Designing a nanobody against ribonuclease VapC

The target is ribonuclease VapC from Verrucomicrobiota: MVIDTHVLYWWLDGIPQLSKTARDSIEQASEQGVCLIISAVSLWELAHKEKNGKFSSRQPVADWPKFLRDIPWIKIIDTDADLWLAAAALDWPHRDPADRIIAATALRHGVPVLTKDRVFHESGCPVRAVW

The starting nanobody, numbered sequentially along its chain: QVQLVESGGGSVQAGGSLRLSCAASGKTFGIYILGWFRQAPGKEREGVAALHTLKRKTYYADSVKGRFTVSLDNAKNTVYLQMNSLKPEDTALYYCAASDNPWAKTFRPSDYDYWGQGTQVTVSA

Predicted structure:
């Protein structure tokens, strides 16, 4: 399962925005060792908001990759050229590059996106979304 | 709110074993560190053992390393402390604690938000 940027933030900062399904999915990944996928683009989004004063957390975003890599059931997926091209090619009217990278990442791995964002749940989205 | 209830304390002779249990109830999602602390009369509360649930790593004070084992039963929401080769200096009130901060220092009491009432362990010579 790929988690989006808000789910990553709500999860690690202990924000009570997660649905029951989202909490259960994260717990299942932890308990069963099923890989939970984070796109590197989500780290970029949070770092950008942090720099602009629109986001703060208990730990600077710069510390997050080292912490996340120490979790055995987490995988951070870098955005290579093939993934950028796959995101650009999605038959999806939604233009946000970060959301398109997240969707392309999920399609490459054959998994849904865990997200509250309505655009992922609408019929035009090429990837399955869960919330 | 998470509630923590310790059990399994008691009296034992030196060299004996005890197993402490800490049952967690309430909103347990988002609890990332589970720790055991102890406090002997007239002493500061000290960390004994801890488990980071995300990293799947265990941590031990040097004084108990090799003798104590912390473990978690997710199905029962219960953390255990297996204490072997007990010594009189292990005599203390033992507390279970939990933290919702995944970056918390494992043996810093101020980083733990939820505490049990404690269970007494007494080790006689």
């Amino acid at each position: 399962m790929v988690i989006d940027t808000h789910v990553l933030y709500w999860w690690l900062d202990g924000i009570p925005q997660l649905s029951k399904t989202a909490r259960d999915s994260i717990e299942q990944a932890s308990e069963q060792g099923v890989c939970l996928i984070i796109s590197a683009v989500s780290l970029w989004e949070l770092a950008h908001k942090e720099k602009n004063g629109k986001f703060s957390s208990r730990q600077p975003v710069a510390d997050w990759p080292k912490f996340l890599r120490d979790i055995p059931w987490i995988k951070i997926i870098d955005t290579d050229a093939d993934l950028w091209l796959a995101a650009a090619a999605l038959d999806w009217p939604h233009r946000d590059p970060a959301d398109r990278i997240i969707a392309a990442t999920a399609l490459r791995h054959g998994v849904p996106v865990l997200t509250k964002d309505r655009v992922f749940h609408e019929s035009g989205c090429p990837v399955r979304a869960v919330w | 709110q998470v509630q923590l209830v310790e059990s399994g304390g008691g009296s034992v002779q030196a060299g004996g074993s005890l197993r402490l249990s800490c049952a967690a109830s309430g909103k347990t999602f988002g609890i990332y560190i589970l720790g055991w602390f102890r406090q002997a009369p007239g002493k500061e509360r000290e960390g004994v053992a801890a488990l980071h649930t995300l990293k799947r790593k265990t941590y031990y004070a040097d004084s108990v390393k090799g003798r104590f084992t912390v473990s978690l039963d997710n199905a029962k929401n219960t953390v255990y402390l297996q204490m072997n080769s007990l010594k009189p200096e292990d005599t203390a009130l033992y507390y279970c604690a939990a933290s919702d901060n995944p970056w918390a220092k494992t043996f810093r009491p101020s980083d733990y938000d939820y505490w049990g009432q404690g269970t007494q362990v007494t080790v006689s010579a």

All structures and effects here come from a predictive model, not from measurement, and real binding may differ.

1. What does F29Y do in CDR1? In the starting design, our first reference, F29 lies against the target's W11, L18, R23, I26 and E27. Result: The predicted effect is neutral, and the reference stays. Y29 keeps only L18 and R23, so the added hydroxyl seems to offer nothing on this partly hydrophobic patch.

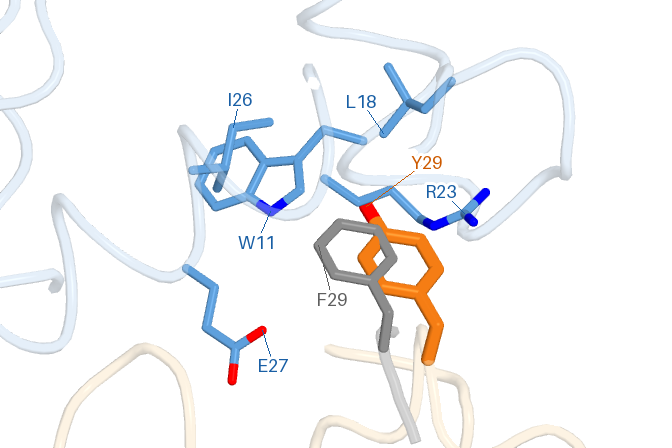
F29Y beside target W11, L18, R23, I26 and E27, with the old side chain gray, the new one orange and the target's residues blue. The close-ups each come from a single predicted structure, whose polar contacts are dashed; only those that persist from model to model count as bonds in the text.

2. What happens when Y32F removes a hydroxyl in CDR1? Y32 hydrogen-bonds to the target's W11, including its backbone. Result: The mutation is predicted to strengthen binding and joins the reference. F32 rests against W11, and the binder's L54 gains contact with target F67. Nonpolar contact probably suits this spot better than a hydroxyl, which must shed water to make its bonds.

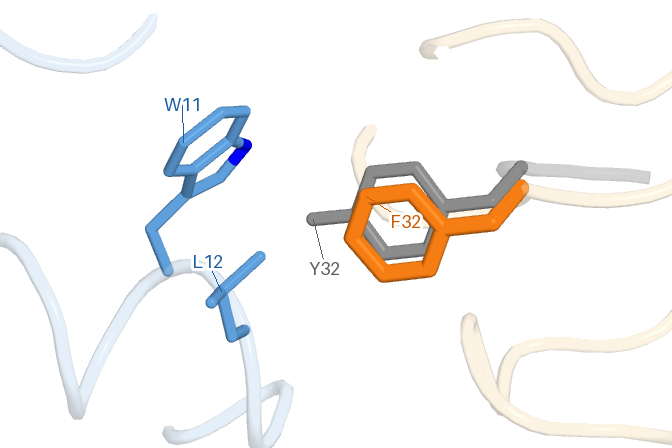
Y32F with target W11 and L12.

3. How does K55L affect CDR2? K55 touches the target's F67 and D70 and forms a salt bridge with D70. Result: The variant scores level with the reference and is not kept. L55 touches F67, D70 and I71, and the binder's P102 reaches target L12. The salt bridge goes, as do the backbone hydrogen bond from L54 and the contact from R56 to target W73. Gains and losses appear to cancel.

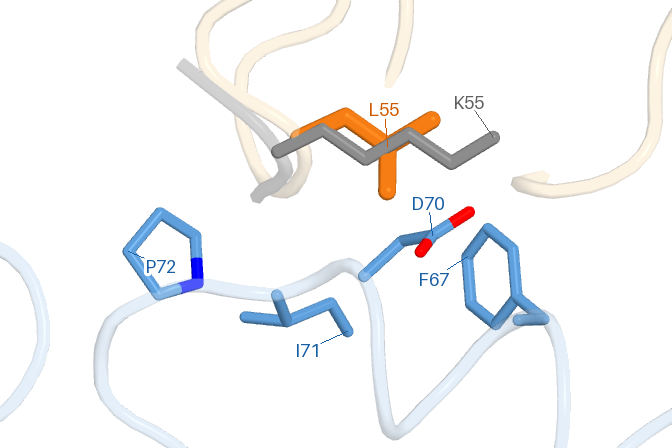
K55L with target F67, D70, I71 and P72.

4. What follows from P102W in CDR3? P102 sits against the target's F67. Result: The predicted effect is strongly negative. W102 reaches L12, W64, F67 and L68, while the binder's F32 gains L12 and R56 gains contact with S30. However, F32 loses target W11, L54 loses F67 and W103 loses L12. The large ring probably displaces its neighbours, and the loop may miss proline's rigidity.

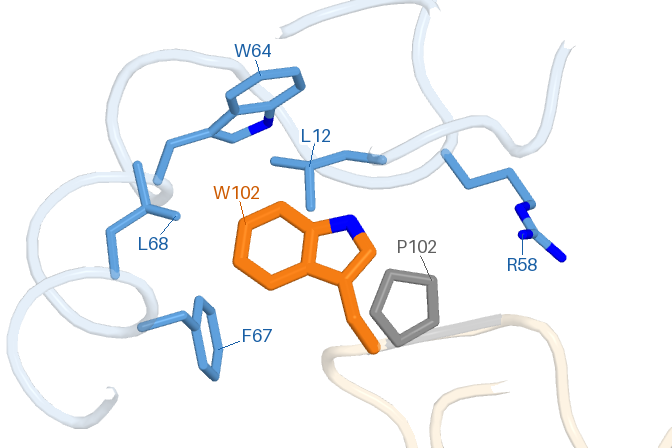
P102W with target L12, R58, W64, F67 and L68.

5. How do L54Y, N101Q and W103K act together? L54 in CDR2 contacts the target's W11, F67, I71 and W73, with a backbone hydrogen bond to W73. In CDR3, N101 touches target R58, and W103 meets L12, R58, Q59, W64 and F67. Result: This combination scores far below the reference. The model cannot place the binder reliably, so no new contacts can be read. Exchanging a large aromatic for a charge on a mostly hydrophobic surface is a plausible cause, but this step does not separate the mutations.

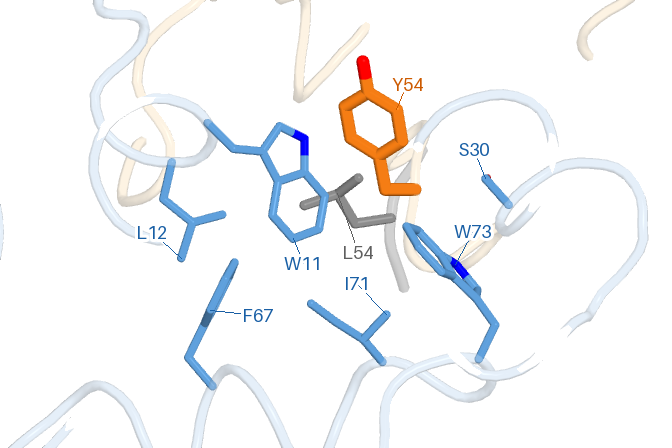
L54Y, with the variant laid onto the earlier design's pose, among target W11, L12, F67, I71 and W73.

6. What comes of F29N, F32Q and R56Q? F29 covers the target's W11, L18, R23, I26 and E27, and F32 leans on W11. R56 in CDR2 touches target W73 and hydrogen-bonds to the backbone of S30. Result: The set is predicted to impair binding severely. N29 only grazes E27, Q32 has no lasting contact, and Q56 meets P72. The binder's N101 gains a hydrogen bond to R58, but L54 loses F67. Removing both CDR1 rings likely leaves hydrophobic surface uncovered, though no single mutation can be blamed.

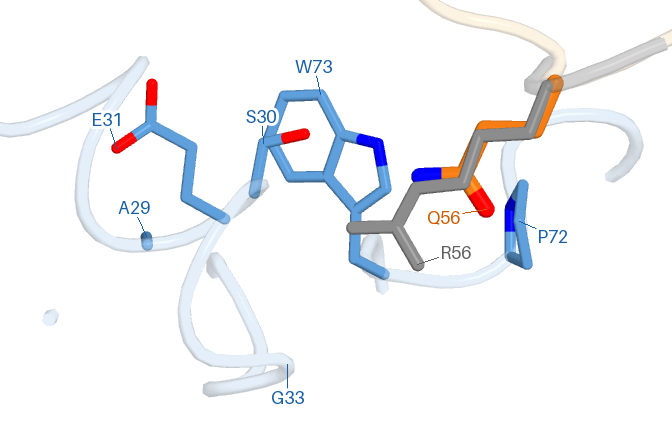
R56Q with target S30, E31, P72 and W73.

7. What does F29Y do now that the reference carries F32? F29 still lies against the target's W11, L18, R23, I26 and E27. Result: This time it is predicted to weaken binding, and F29 stays. Y29 holds only R23. As in step 1, the hydroxyl seems to draw the ring off the patch, and the different outcome suggests that its cost depends on the neighbouring residues.

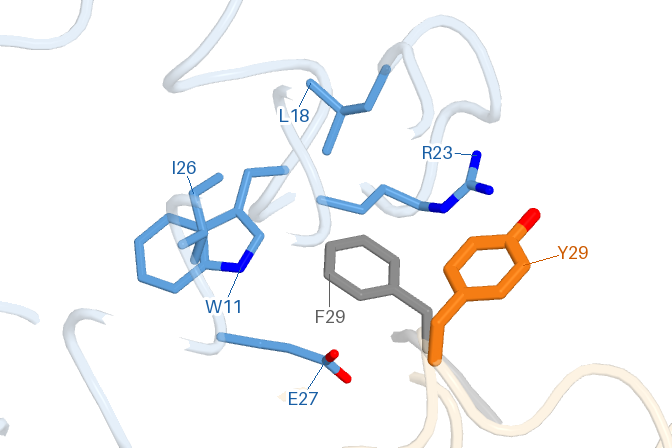
F29Y with target W11, L18, R23, I26 and E27.

8. Does side-chain branching matter in L54I? L54 contacts the target's W11, F67, I71 and W73, and its backbone hydrogen-bonds to W73. Result: The predicted effect is positive, and I54 enters the reference. It keeps all those interactions, while the binder's F32 adds target L12. Isoleucine may fit the hydrophobic cluster more snugly or steady the loop, though the contacts change too little to say.

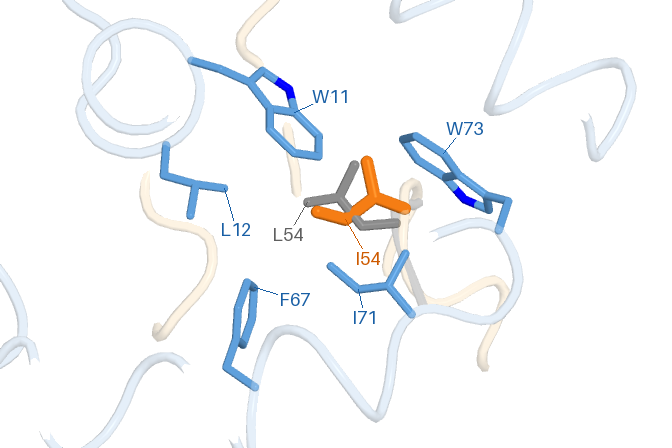
L54I with target W11, L12, F67, I71 and W73.

9. What is the joint effect of R56I, D100R and T106V? R56 hydrogen-bonds to the backbone of target S30. In CDR3, D100 makes a salt bridge and a backbone hydrogen bond with target R58, while T106 has no regular partner on the target. Result: The variant scores above the reference and replaces it, with all three mutations carried forward. I56 rests on P72, R100 keeps only the backbone bond to R58, and V106 stays off the target. The nonpolar contact with P72 may help, but no mutation is isolated, and the contacts do not explain why giving up the salt bridge is tolerated.

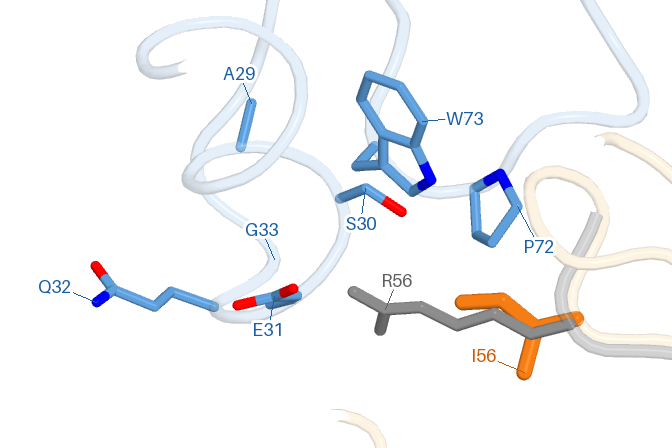
R56I with target S30, E31, P72 and W73.

10. How does N101R fare in CDR3? N101 lies against the target's R58. Result: Predicted binding weakens sharply, and the model finds no dependable arrangement of the complex. A long, positive side chain next to target R58 and the binder's new R100 may bring repulsion or crowding, although there is no trustworthy structure to confirm this.

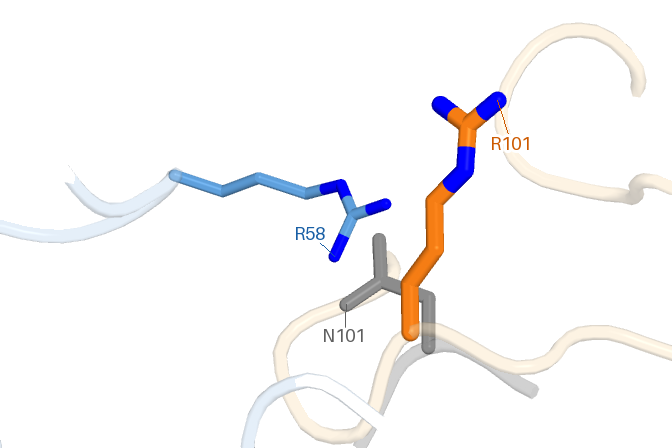
N101R with target R58.

11. What happens when I54G removes a side chain? I54 sits among the target's W11, F67, I71 and W73, with its backbone bonded to W73. Result: The variant scores far below the reference. G54 retains only the backbone hydrogen bond, while the binder's F29 loses W11 and P102 loses L12. The side chain apparently fills a hydrophobic hollow and helps seat the other loops.

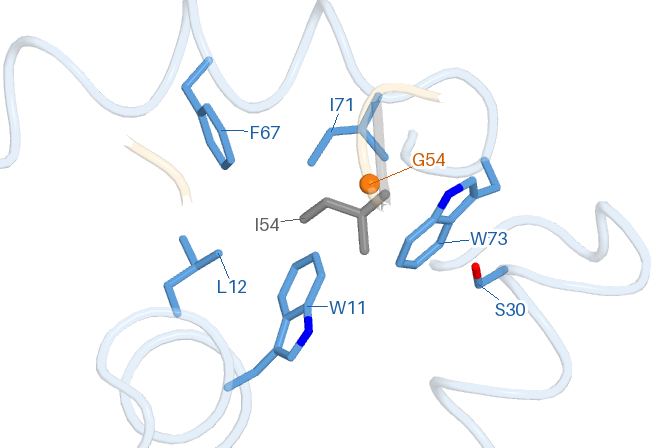
I54G with target W11, L12, F67, I71 and W73.

12. What does F32Y, a return to the starting residue, do here? F32 touches the target's W11 and L12. Result: The mutation is predicted to impair binding greatly. Y32 hydrogen-bonds to the backbone of W11 but gives up the ring's nonpolar contacts, and the binder's P102 loses L12. Together with step 2, this suggests that the hydrogen bond is a poor trade for hydrophobic fit.

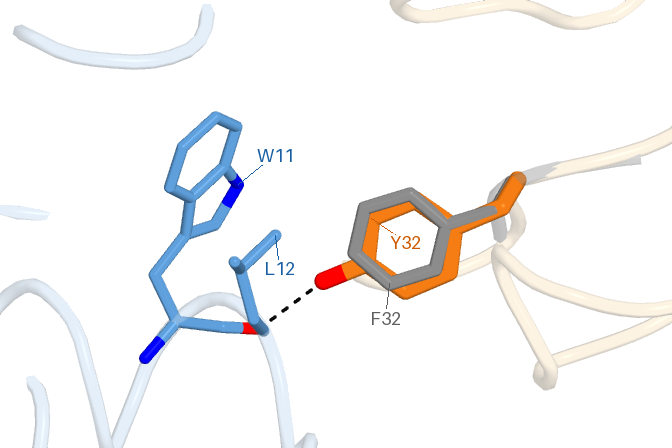
F32Y with target W11 and L12.

13. How do F29Y, F32W and K57Q combine? F29 spans the target's W11, L18, R23, I26 and E27, F32 touches W11 and L12, and K57 in CDR2 forms a salt bridge with D70. Result: Their predicted effect is strongly negative. Y29 keeps only R23, W32 touches W11, L12 and F67, and Q57 leaves the target. The binder's N101 gains a hydrogen bond to R58, but H52 and I54 lose F67, and I56 loses P72. W32 may crowd CDR2 away, though the lost salt bridge and Y29 could also contribute.

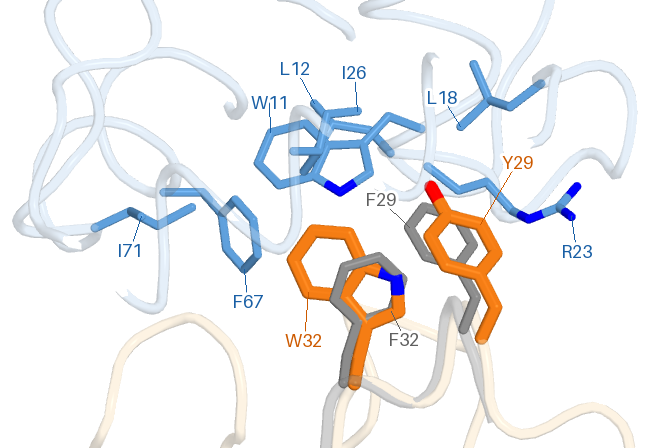
F29Y and F32W with target W11, L12, L18, R23, I26, F67 and I71.

14. What about F29Y with K55L and W103F? F29 occupies its patch between the target's W11 and E27, K55 touches F67 and pairs with D70, and W103 contacts L12, Q59, W64 and F67. Result: The variant scores far below the reference, and its position on the target is too uncertain to read contacts. On earlier references K55L was neutral and F29Y neutral or unfavorable. That casts suspicion on the smaller ring at 103, but W103F is never tested alone.

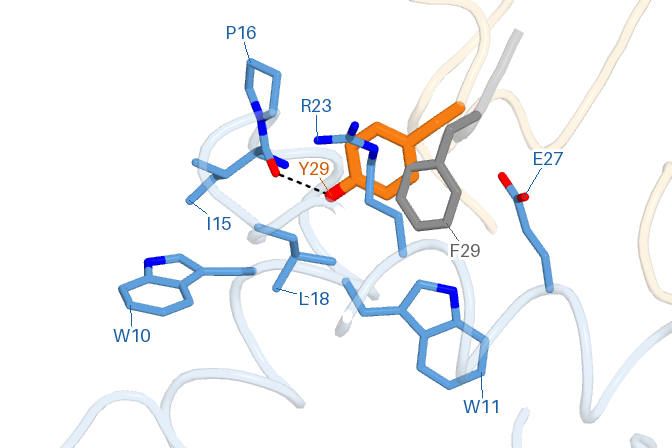
F29Y with target W11, L18, R23 and E27.

15. How does an aliphatic side chain behave in F32L? F32 lies against the target's W11 and L12. Result: A large loss of binding is predicted. L32 makes no persistent contact, the binder's F29 loses W11, and K55 no longer nestles against D70. Hydrophobicity alone seems insufficient here, and the reach and flat face of the phenyl ring probably matter.

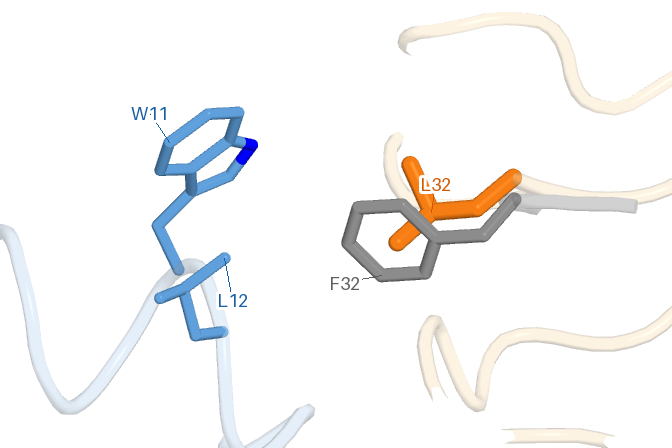
F32L with target W11 and L12.

16. What does I56L do in CDR2? I56 rests on the target's P72. Result: Predicted binding is essentially unchanged, and the reference keeps I56. L56 touches P72 too, so this spot appears indifferent to where the side chain branches.

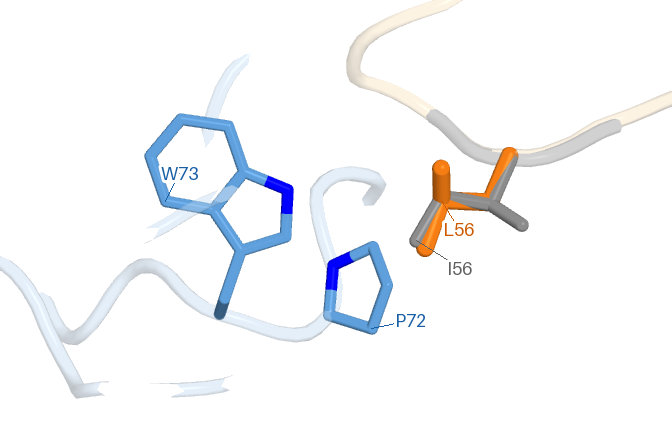
I56L with target P72 and W73.

The best design is the reference from step 9, carrying Y32F, L54I, R56I, D100R and T106V. It scores far above the start, and its interface is predicted with confidence. Its sequence is: QVQLVESGGGSVQAGGSLRLSCAASGKTFGIFILGWFRQAPGKEREGVAALHTIKIKTYYADSVKGRFTVSLDNAKNTVYLQMNSLKPEDTALYYCAASRNPWAKVFRPSDYDYWGQGTQVTVSA

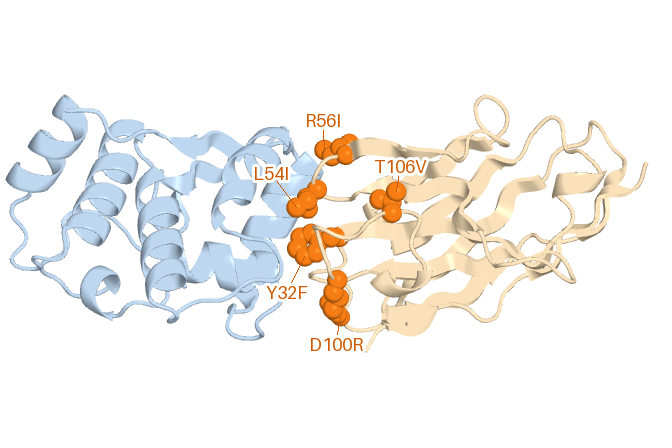
The final complex, with the target pale blue, the binder pale orange and the side chains that differ from the start as orange spheres.

The predictions favor a binder that closely covers the target's hydrophobic surface around W11, L12, F67, I71 and W73. In CDR1 they favor phenylalanine at both 29, reaching from target W11 to E27, and 32, against W11 and L12. In CDR2 they favor isoleucine at 54, with its backbone bonded to target W73, and accept isoleucine or leucine at 56 against P72. The binder's H52 touches target F67, and K55 and K57 pair with D70, although the salt bridge from 55 appears replaceable by nonpolar contact.

In CDR3, the favored design keeps a backbone hydrogen bond from 100 to target R58, the small, neutral N101 beside it, and the compact P102 against L12 and F67. W103 spans target L12, Q59, W64 and F67, and looks worth keeping, though it is only ever changed alongside other positions. The predictions argue against tyrosine at 29 or 32, leucine at 32, glycine at 54, arginine at 101 and tryptophan at 102. On this target, an added hydrogen bond or a larger side chain tends not to pay if it unseats the hydrophobic contacts around it.